# Shaping a minibinder against a Streptomyces CdiI immunity domain

The starting design is an 83-residue minibinder, modelled with the edge of its sheet against a CdiI immunity protein domain-containing protein from Streptomyces. Every structure here, like every gain, loss or tie, is computed rather than measured.

Target sequence, possibly a single domain: MHFGVVVAILYCVQFSRELGESEVERIARMMLEQPFYDLTTEEEYASITAALAEDSWDRDLSWQPHDESSVRDFLRRLLERLDELRPWREPPFRALGLDR

Starting binder: SEFEEFLEFVESLNEGGAHFFVDQPYEEDDDEFSSPIVVISNKKRSVEEIKEILRKAKNKAKKPLVLAAIDLDGNVLKEVVIQ

The two are predicted to dock like this:
């Protein structure tokens, strides 16, 4: 389990005013096309699931504006969206024209 | 520059661990500074490949651009904001 997945997601949405449906869709699609850390989408899904299972996060997240309850709701909706997009195909790592 | 400072940091961590770099996507409304994220691990890539990816991302990104190196545990190892 890698909490870095959650932090990476928060960097993606730190300038968003709200963690709404458009942000859920944007992050879900990005994770399918260019997964974080060279992890598989399944590994990222598992990392988010593990983070949500923790009662509180023992990390400093004050650098971004969204409160923990909003972030948890966003992550739950993100997992739901990823499930709707199954089956997942391995991305070609072609975002920005640089991979492989 | 701050970008070059970030690239120097990337060189210093050539064998350190997982790294993550942030960029802004092209089709987002940038009035609210939505940022694209380029996630690159140094696990399968050389320093030179990572630097080239970051240069291409910077050239495509809208400002302000946030670049961050984040390990797999969620520690922010380096962050710069490019206005």
């Amino acid at each position: 389990m890698h909490f870095g997945v959650v932090v990476a997601i928060l960097y993606c949405v730190q300038f968003s005013r709200e963690l709404g449906e458009s942000e859920v869709e944007r992050i879900a699609r990005m994770m399918l096309e260019q997964p974080f850390y060279d992890l598989t989408t399944e590994e990222e899904y598992a990392s988010i699931t593990a983070a949500l299972a923790e009662d509180s996060w023992d990390r400093d997240l004050s650098w971004q504006p969204h409160d923990e309850s909003s972030v948890r709701d966003f992550l739950r909706r993100l997992l739901e969206r990823l499930d709707e997009l199954r089956p997942w195909r391995e991305p070609p790592f072609r975002a920005l024209g640089l991979d492989r | 520059s701050e970008f070059e400072e970030f690239l120097e940091f990337v060189e210093s961590l050539n064998e350190g661990g997982a790294h993550f770099f942030v960029d802004q996507p092209y089709e987002e409304d940038d009035d609210e500074f939505s940022s694209p994220i380029v996630v690159i691990s140094n696990k399968k890539r050389s320093v030179e490949e990572i630097k080239e990816i970051l240069r291409k991302a910077k050239n495509k990104a809208k400002k302000p651009l946030v670049l961050a190196a984040i390990d797999l545990d969620g520690n922010v190892l380096k962050e710069v904001v490019i206005q």

The binder's third strand lays V66, A68 and I70 against the target's helical Y11, which binder V76 and E79 also touch. Binder I37 rests on target C12, while D71 and L72 reach target Y37.

Each step makes replacements in the parent sequence, the best binder so far, which stays unchanged unless a variant is carried forward.

## S to V at position 35, I to V at position 70, E to F at position 79

Binder S35 has no steady contact, I70 packs against target V7 and Y11, and E79 hydrogen-bonds to that tyrosine. What happens when all three change?

The calculation disfavors the variant and cannot place it reliably. Phenylalanine cannot make glutamate's hydrogen bond, which is one possible cause.

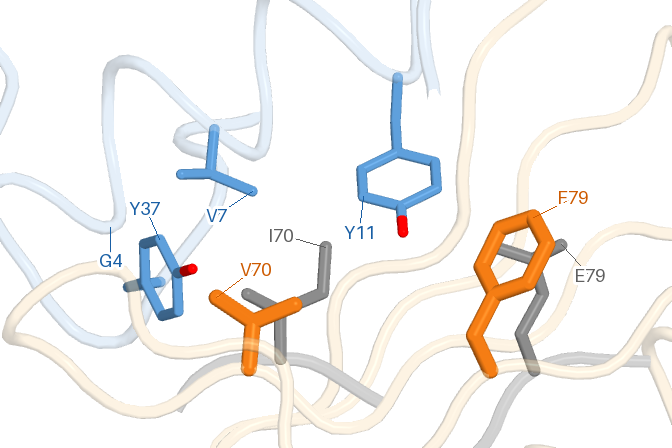
I to V at position 70 and E to F at position 79 near target V7, Y11 and Y37, with old side chains gray, new ones orange and target residues blue. The close-ups each come from a single predicted structure, whose polar contacts are dashed; the text follows the consensus of the predictions, so the two can differ.

## E to R at position 32, S to Q at position 35, G to V at position 74

Binder E32 and S35 make no lasting contact, and G74 grazes target F3, G4 and V7. How do these loop replacements fare?

They are predicted to be severely damaging, and no dependable pose emerges. Valine may strain a turn that suits glycine, but no contacts are available to support this.

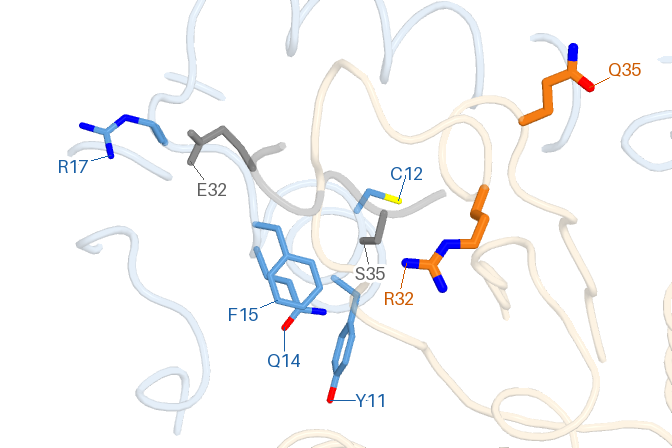
E to R at position 32 and S to Q at position 35, overlaid on the earlier pose, near target Y11, F15 and R17.

## G to N at position 17, H to M at position 19, R to Y at position 45

Binder H19, on the first strand, brushes target Y37, while G17 and R45 have no steady partner. What do new side chains do here?

This variant outperforms in silico and becomes the parent sequence. The pose shifts: N17 packs against target Y37 and hydrogen-bonds to D38, M19 lies on target F36 and Y37, and Y45 stays unengaged. Binder P36 gains contact with target C12, and binder S41 and K44 hydrogen-bond to the target backbone at Y37 and P35, respectively. Flexible, nonpolar methionine plausibly suits the aromatic pair, though the replacements share the credit.

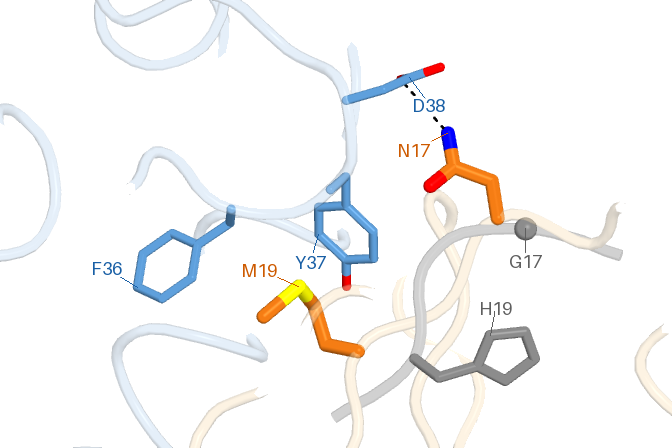
H to M at position 19 and G to N at position 17 beside target F36, Y37 and D38, with the old binder overlaid on the new pose.

## N to D at position 17, D to E at position 31

Binder N17 touches target Y37 and D38, whereas D31 has no regular partner. How does this acidic pair compare?

It is expected to reduce affinity. Neither new residue holds a contact, and binder S41 and K44 lose their hydrogen bonds to the target backbone. Aspartate lacks asparagine's donor group and probably repels target D38.

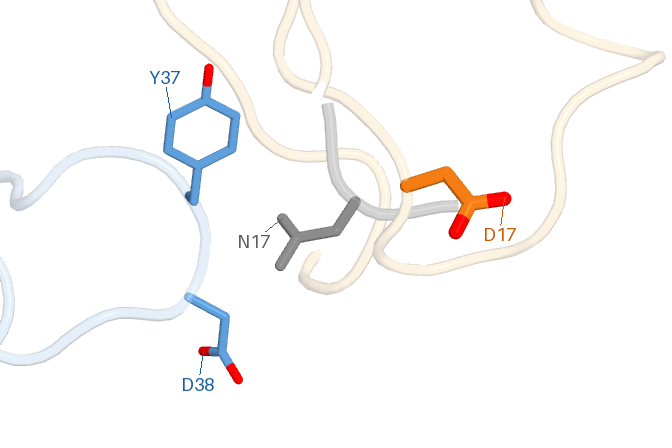
N to D at position 17 beside target Y37 and D38.

## I to W at position 70, L to Y at position 72, E to Y at position 79

Binder I70 meets target V7 and Y11, and E79 hydrogen-bonds to the latter. Binder L72 packs against target H2, Y37 and L39, with a backbone bond to G4. What follows from making all three aromatic?

The variant underperforms badly in silico, with no trustworthy pose. Crowding by the rings is a reasonable guess.

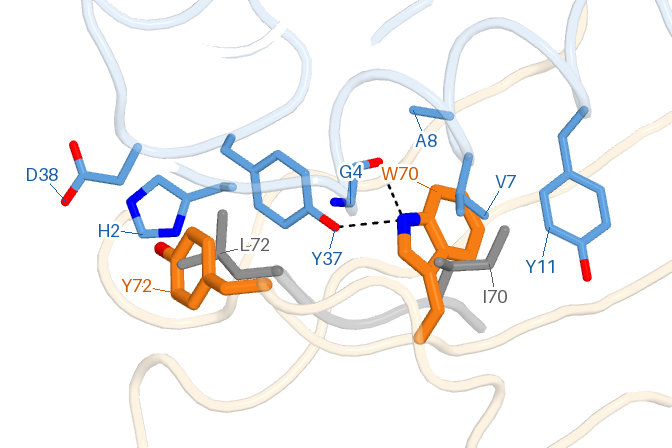
L to Y at position 72 and I to W at position 70 among target H2, V7, Y11 and Y37.

## F to H at position 21, Q to V at position 24, V to A at position 76

Binder F21 rests on target A8 and Y11, while Q24 skims target F15 and V76 skims target Y11. How does the interface respond?

The change is strongly disfavored by the calculation, and the binder sits differently. V24 packs against target F15, but H21 only grazes target Q34 and A76 has no steady contact. Polar histidine probably substitutes poorly for phenylalanine against the target helix.

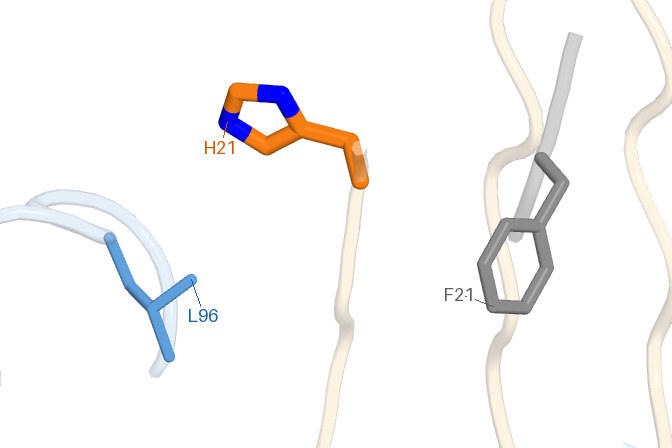
F to H at position 21 with target L96, the old binder overlaid on the new pose.

## P to E at position 25, E to R at position 27, D to F at position 71

Binder P25 leans on target F15, E27 is unengaged, and D71 bonds through its backbone to target Y37. What do these replacements bring?

A large loss of affinity is predicted. Those contacts survive and binder V66 gains target F15, but binder D23 and S41 lose hydrogen bonds to target Q14 and Y37, respectively. The replaced positions' own contacts do not explain the decline.

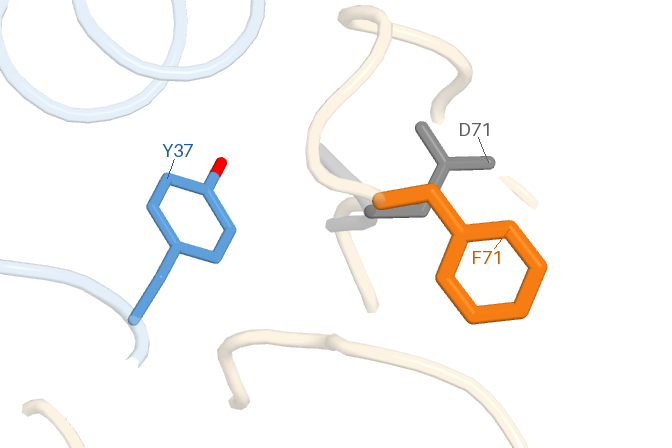
D to F at position 71 beside target Y37.

## P to S at position 25, L to F at position 72

Binder P25 touches target F15, and L72 nestles among target H2, Y37 and L39. How do serine and phenylalanine compare?

The pair underperforms in silico. F72 keeps leucine's partners and adds a backbone bond to target F3, but S25 leaves target F15. Despite gains at binder V66 and I70, binder S41 loses its hydrogen bond to target Y37. The ring may subtly displace the binder.

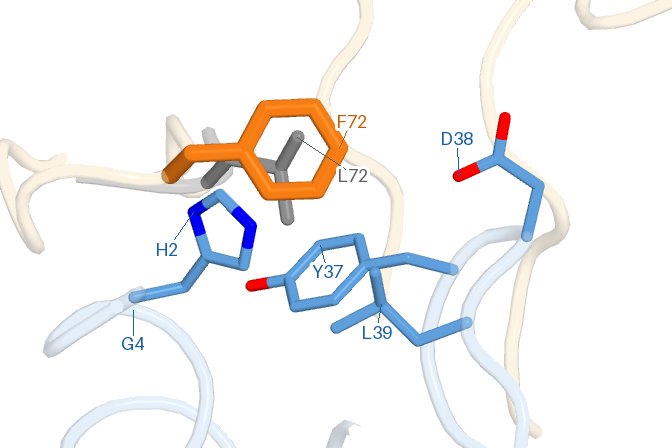
L to F at position 72 among target H2, G4, Y37 and L39.

## A to R at position 18, I to F at position 70

Binder A18 lightly touches target Y37, and I70 covers target V7 and Y11. What does added bulk do?

It is predicted to be damaging. The new residues keep the same partners, yet binder F21 loses target A8, binder V39 loses target F36, and binder S41 loses its bond to target Y37. F70 may wedge the surfaces apart.

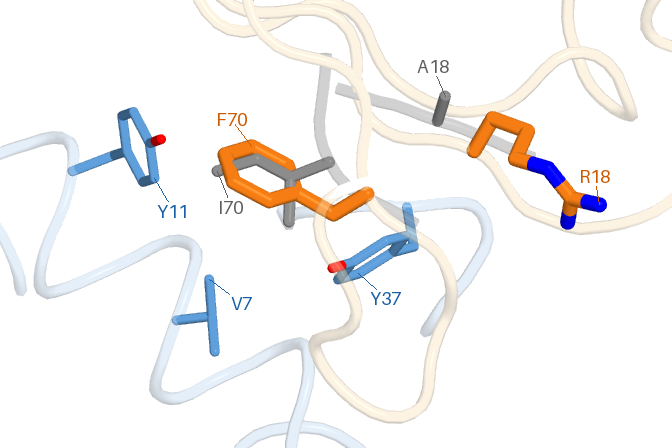
I to F at position 70 and A to R at position 18 near target V7, Y11 and Y37.

## P to A at position 25, I to V at position 70

Binder P25 sits on target F15, and I70 on target V7 and Y11. What does trimming them do?

The calculation favors this pair, which is carried forward. A25 only brushes target F15, but V70 retains its packing and adds a backbone hydrogen bond to target Y37, while binder V76 settles onto target Y11. Valine may allow a closer approach, which suggests the first step suffered from its other replacements.

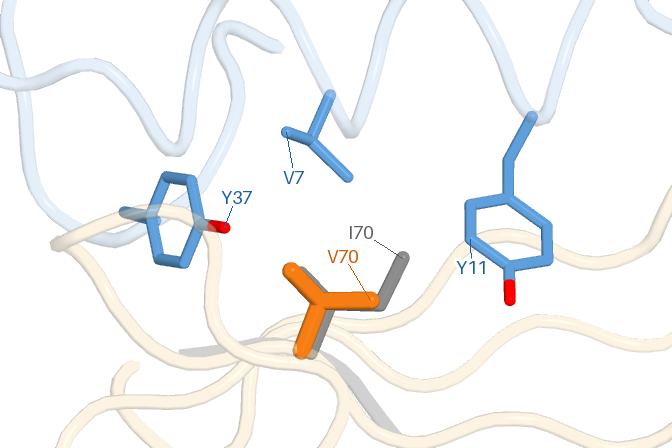
I to V at position 70 beside target V7, Y11 and Y37.

## D to N at position 23, Y to P at position 26

Binder D23 hydrogen-bonds to target Q14 and packs against F15, which binder Y26 just reaches. How do an amide and a proline fare?

They are expected to enhance affinity and enter the parent sequence. N23 keeps aspartate's contacts and adds a hydrogen bond to the backbone of target Y11, probably because its amide can donate to a carbonyl. P26 packs against target F15.

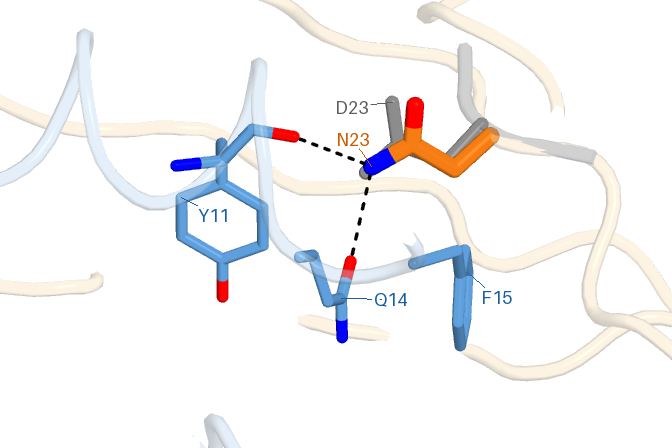
D to N at position 23 beside target Y11, Q14 and F15.

## Q to E at position 24, P to Y at position 26, K to A at position 43

Binder Q24 grazes target F15, P26 rests on it, and K43 lies against target D38. What is the combined effect?

The variant is disfavored by the calculation. These contacts persist, but binder N23 loses its hydrogen bonds and binder A25 its packing on target F15. Proline may have been holding this loop in shape, and removing lysine also takes a positive charge away from target D38.

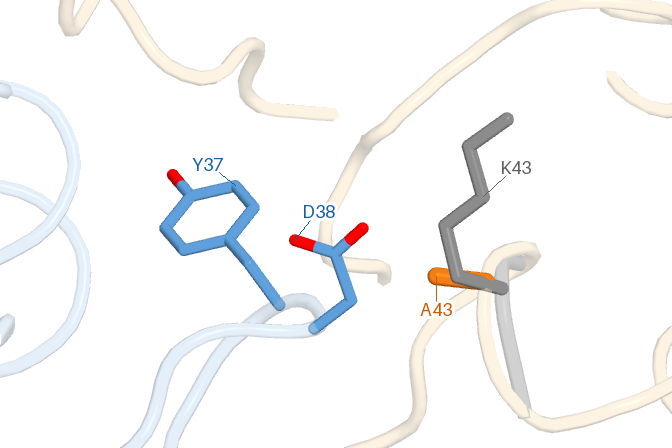
K to A at position 43 beside target Y37 and D38.

## S to N at position 12, I to A at position 37

Neither binder S12, in a helix, nor I37, on the second strand, steadily touches the target in this parent sequence. Do such positions matter?

The replacements are predicted to be highly damaging. N12 stays unengaged, A37 skims target Y11 and C12, and binder P36 loses target C12. Isoleucine may support the binder's own structure, as the contacts alone explain little of so large a drop.

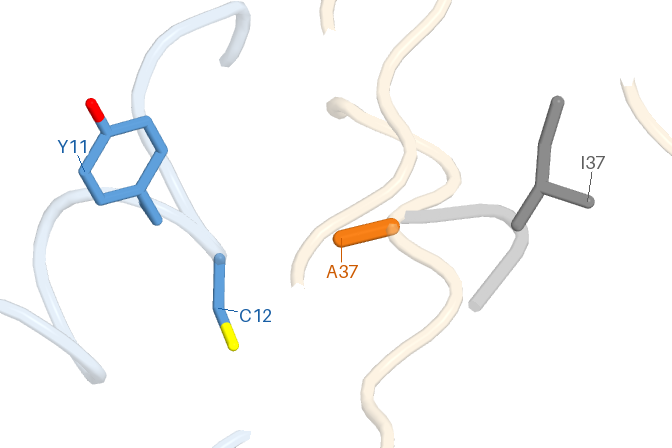
I to A at position 37 near target Y11 and C12.

## K to E at position 44, L to Y at position 72

Binder K44 hydrogen-bonds to the backbone of target P35 and Y37, and L72 meets target H2, Y37 and L39. What do a charge reversal and a ring do?

Affinity is expected to fall sharply. Y72 keeps its partners and adds a hydrogen bond to target D38, but E44 merely brushes target Q34 and R94, and binder N23, S41 and V66 lose contacts. Glutamate cannot donate to backbone carbonyls as lysine does, a likely contributor.

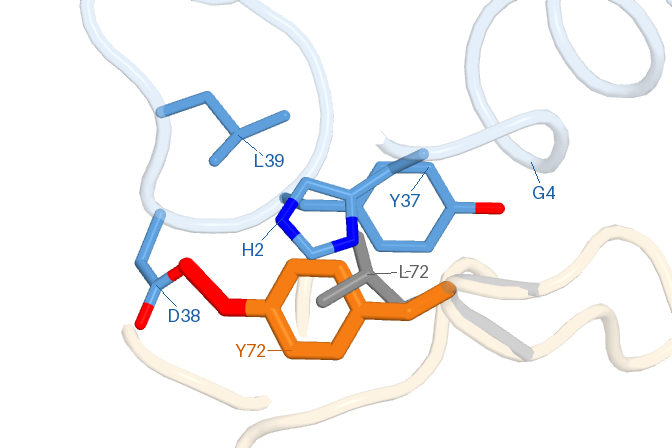
L to Y at position 72 among target H2, Y37, D38 and L39.

## V to S at position 39, I to V at position 82

Binder V39 packs against target F36, while I82 has no steady contact. How do smaller side chains perform?

They underperform in silico. Neither holds a contact, and binder N17 stops packing against target Y37, although binder S35 gains a hydrogen bond to target R26. Serine is probably too small and polar for the phenyl ring.

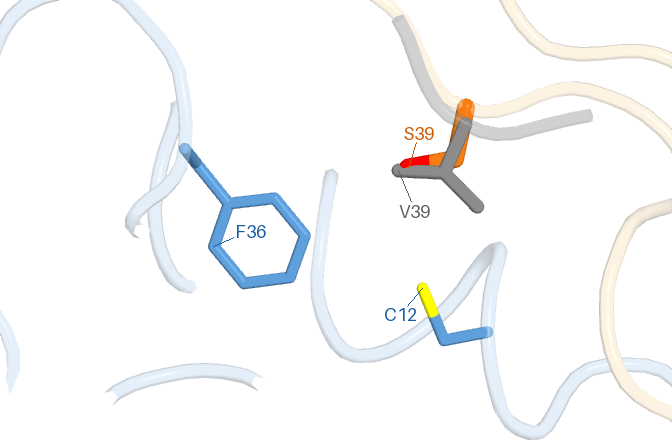
V to S at position 39 near target C12 and F36.

## A to V at position 18, I to L at position 40

Binder A18 skims target Y37, and I40 has no regular target partner. What do these nonpolar replacements change?

They are predicted to be tolerated, with no clear gain, so the parent sequence stands. Their contacts are unchanged, though binder V76 loses its packing on target Y11. Both positions seem peripheral to the interface.

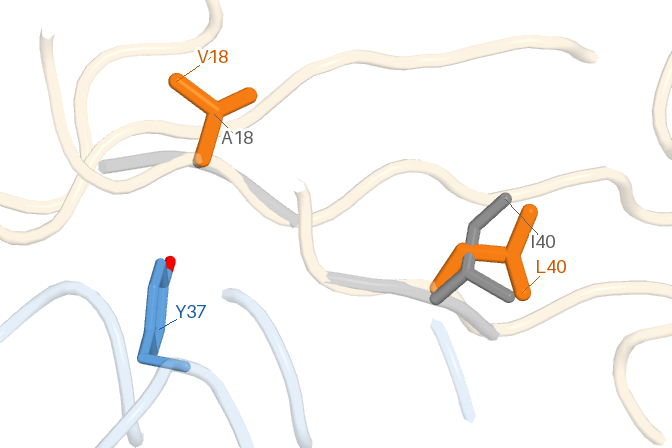
A to V at position 18 and I to L at position 40 near target Y37.

## The resulting design

The best design carries N17, M19, N23, A25, P26, Y45 and V70. It far outperforms the starting binder in silico, and its interface is modelled with confidence.

Final binder: SEFEEFLEFVESLNEGNAMFFVNQAPEEDDDEFSSPIVVISNKKYSVEEIKEILRKAKNKAKKPLVLAAVDLDGNVLKEVVIQ

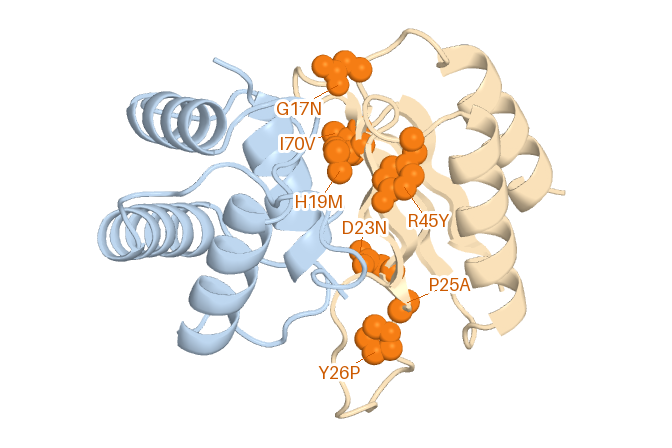
The final complex, with the target pale blue, the binder pale orange and side chains that differ from the start as orange spheres.

## What this target wants

The predictions favor nonpolar cover for the target's aromatic residues. Binder F21, A68 and V70 lie against target Y11, binder M19 and V39 against target F36, and binder A25, P26 and V66 against target F15. Binder L72 fits among target H2, Y37 and L39.

Around this patch, they favor hydrogen-bond donors: binder N17 for target D38, N23 for the backbone of target Y11, and K44 for the backbone of target P35 and Y37. Binder E79 keeps its bond to target Y11 in the best design.

Variants with rings at binder positions 70 or 72, acids at 17 or 44, polar residues at 21 or 39, or alanine at 37 are all disfavored. These are the choices to avoid, bearing in mind that each comes with other replacements and its individual effect is inferred.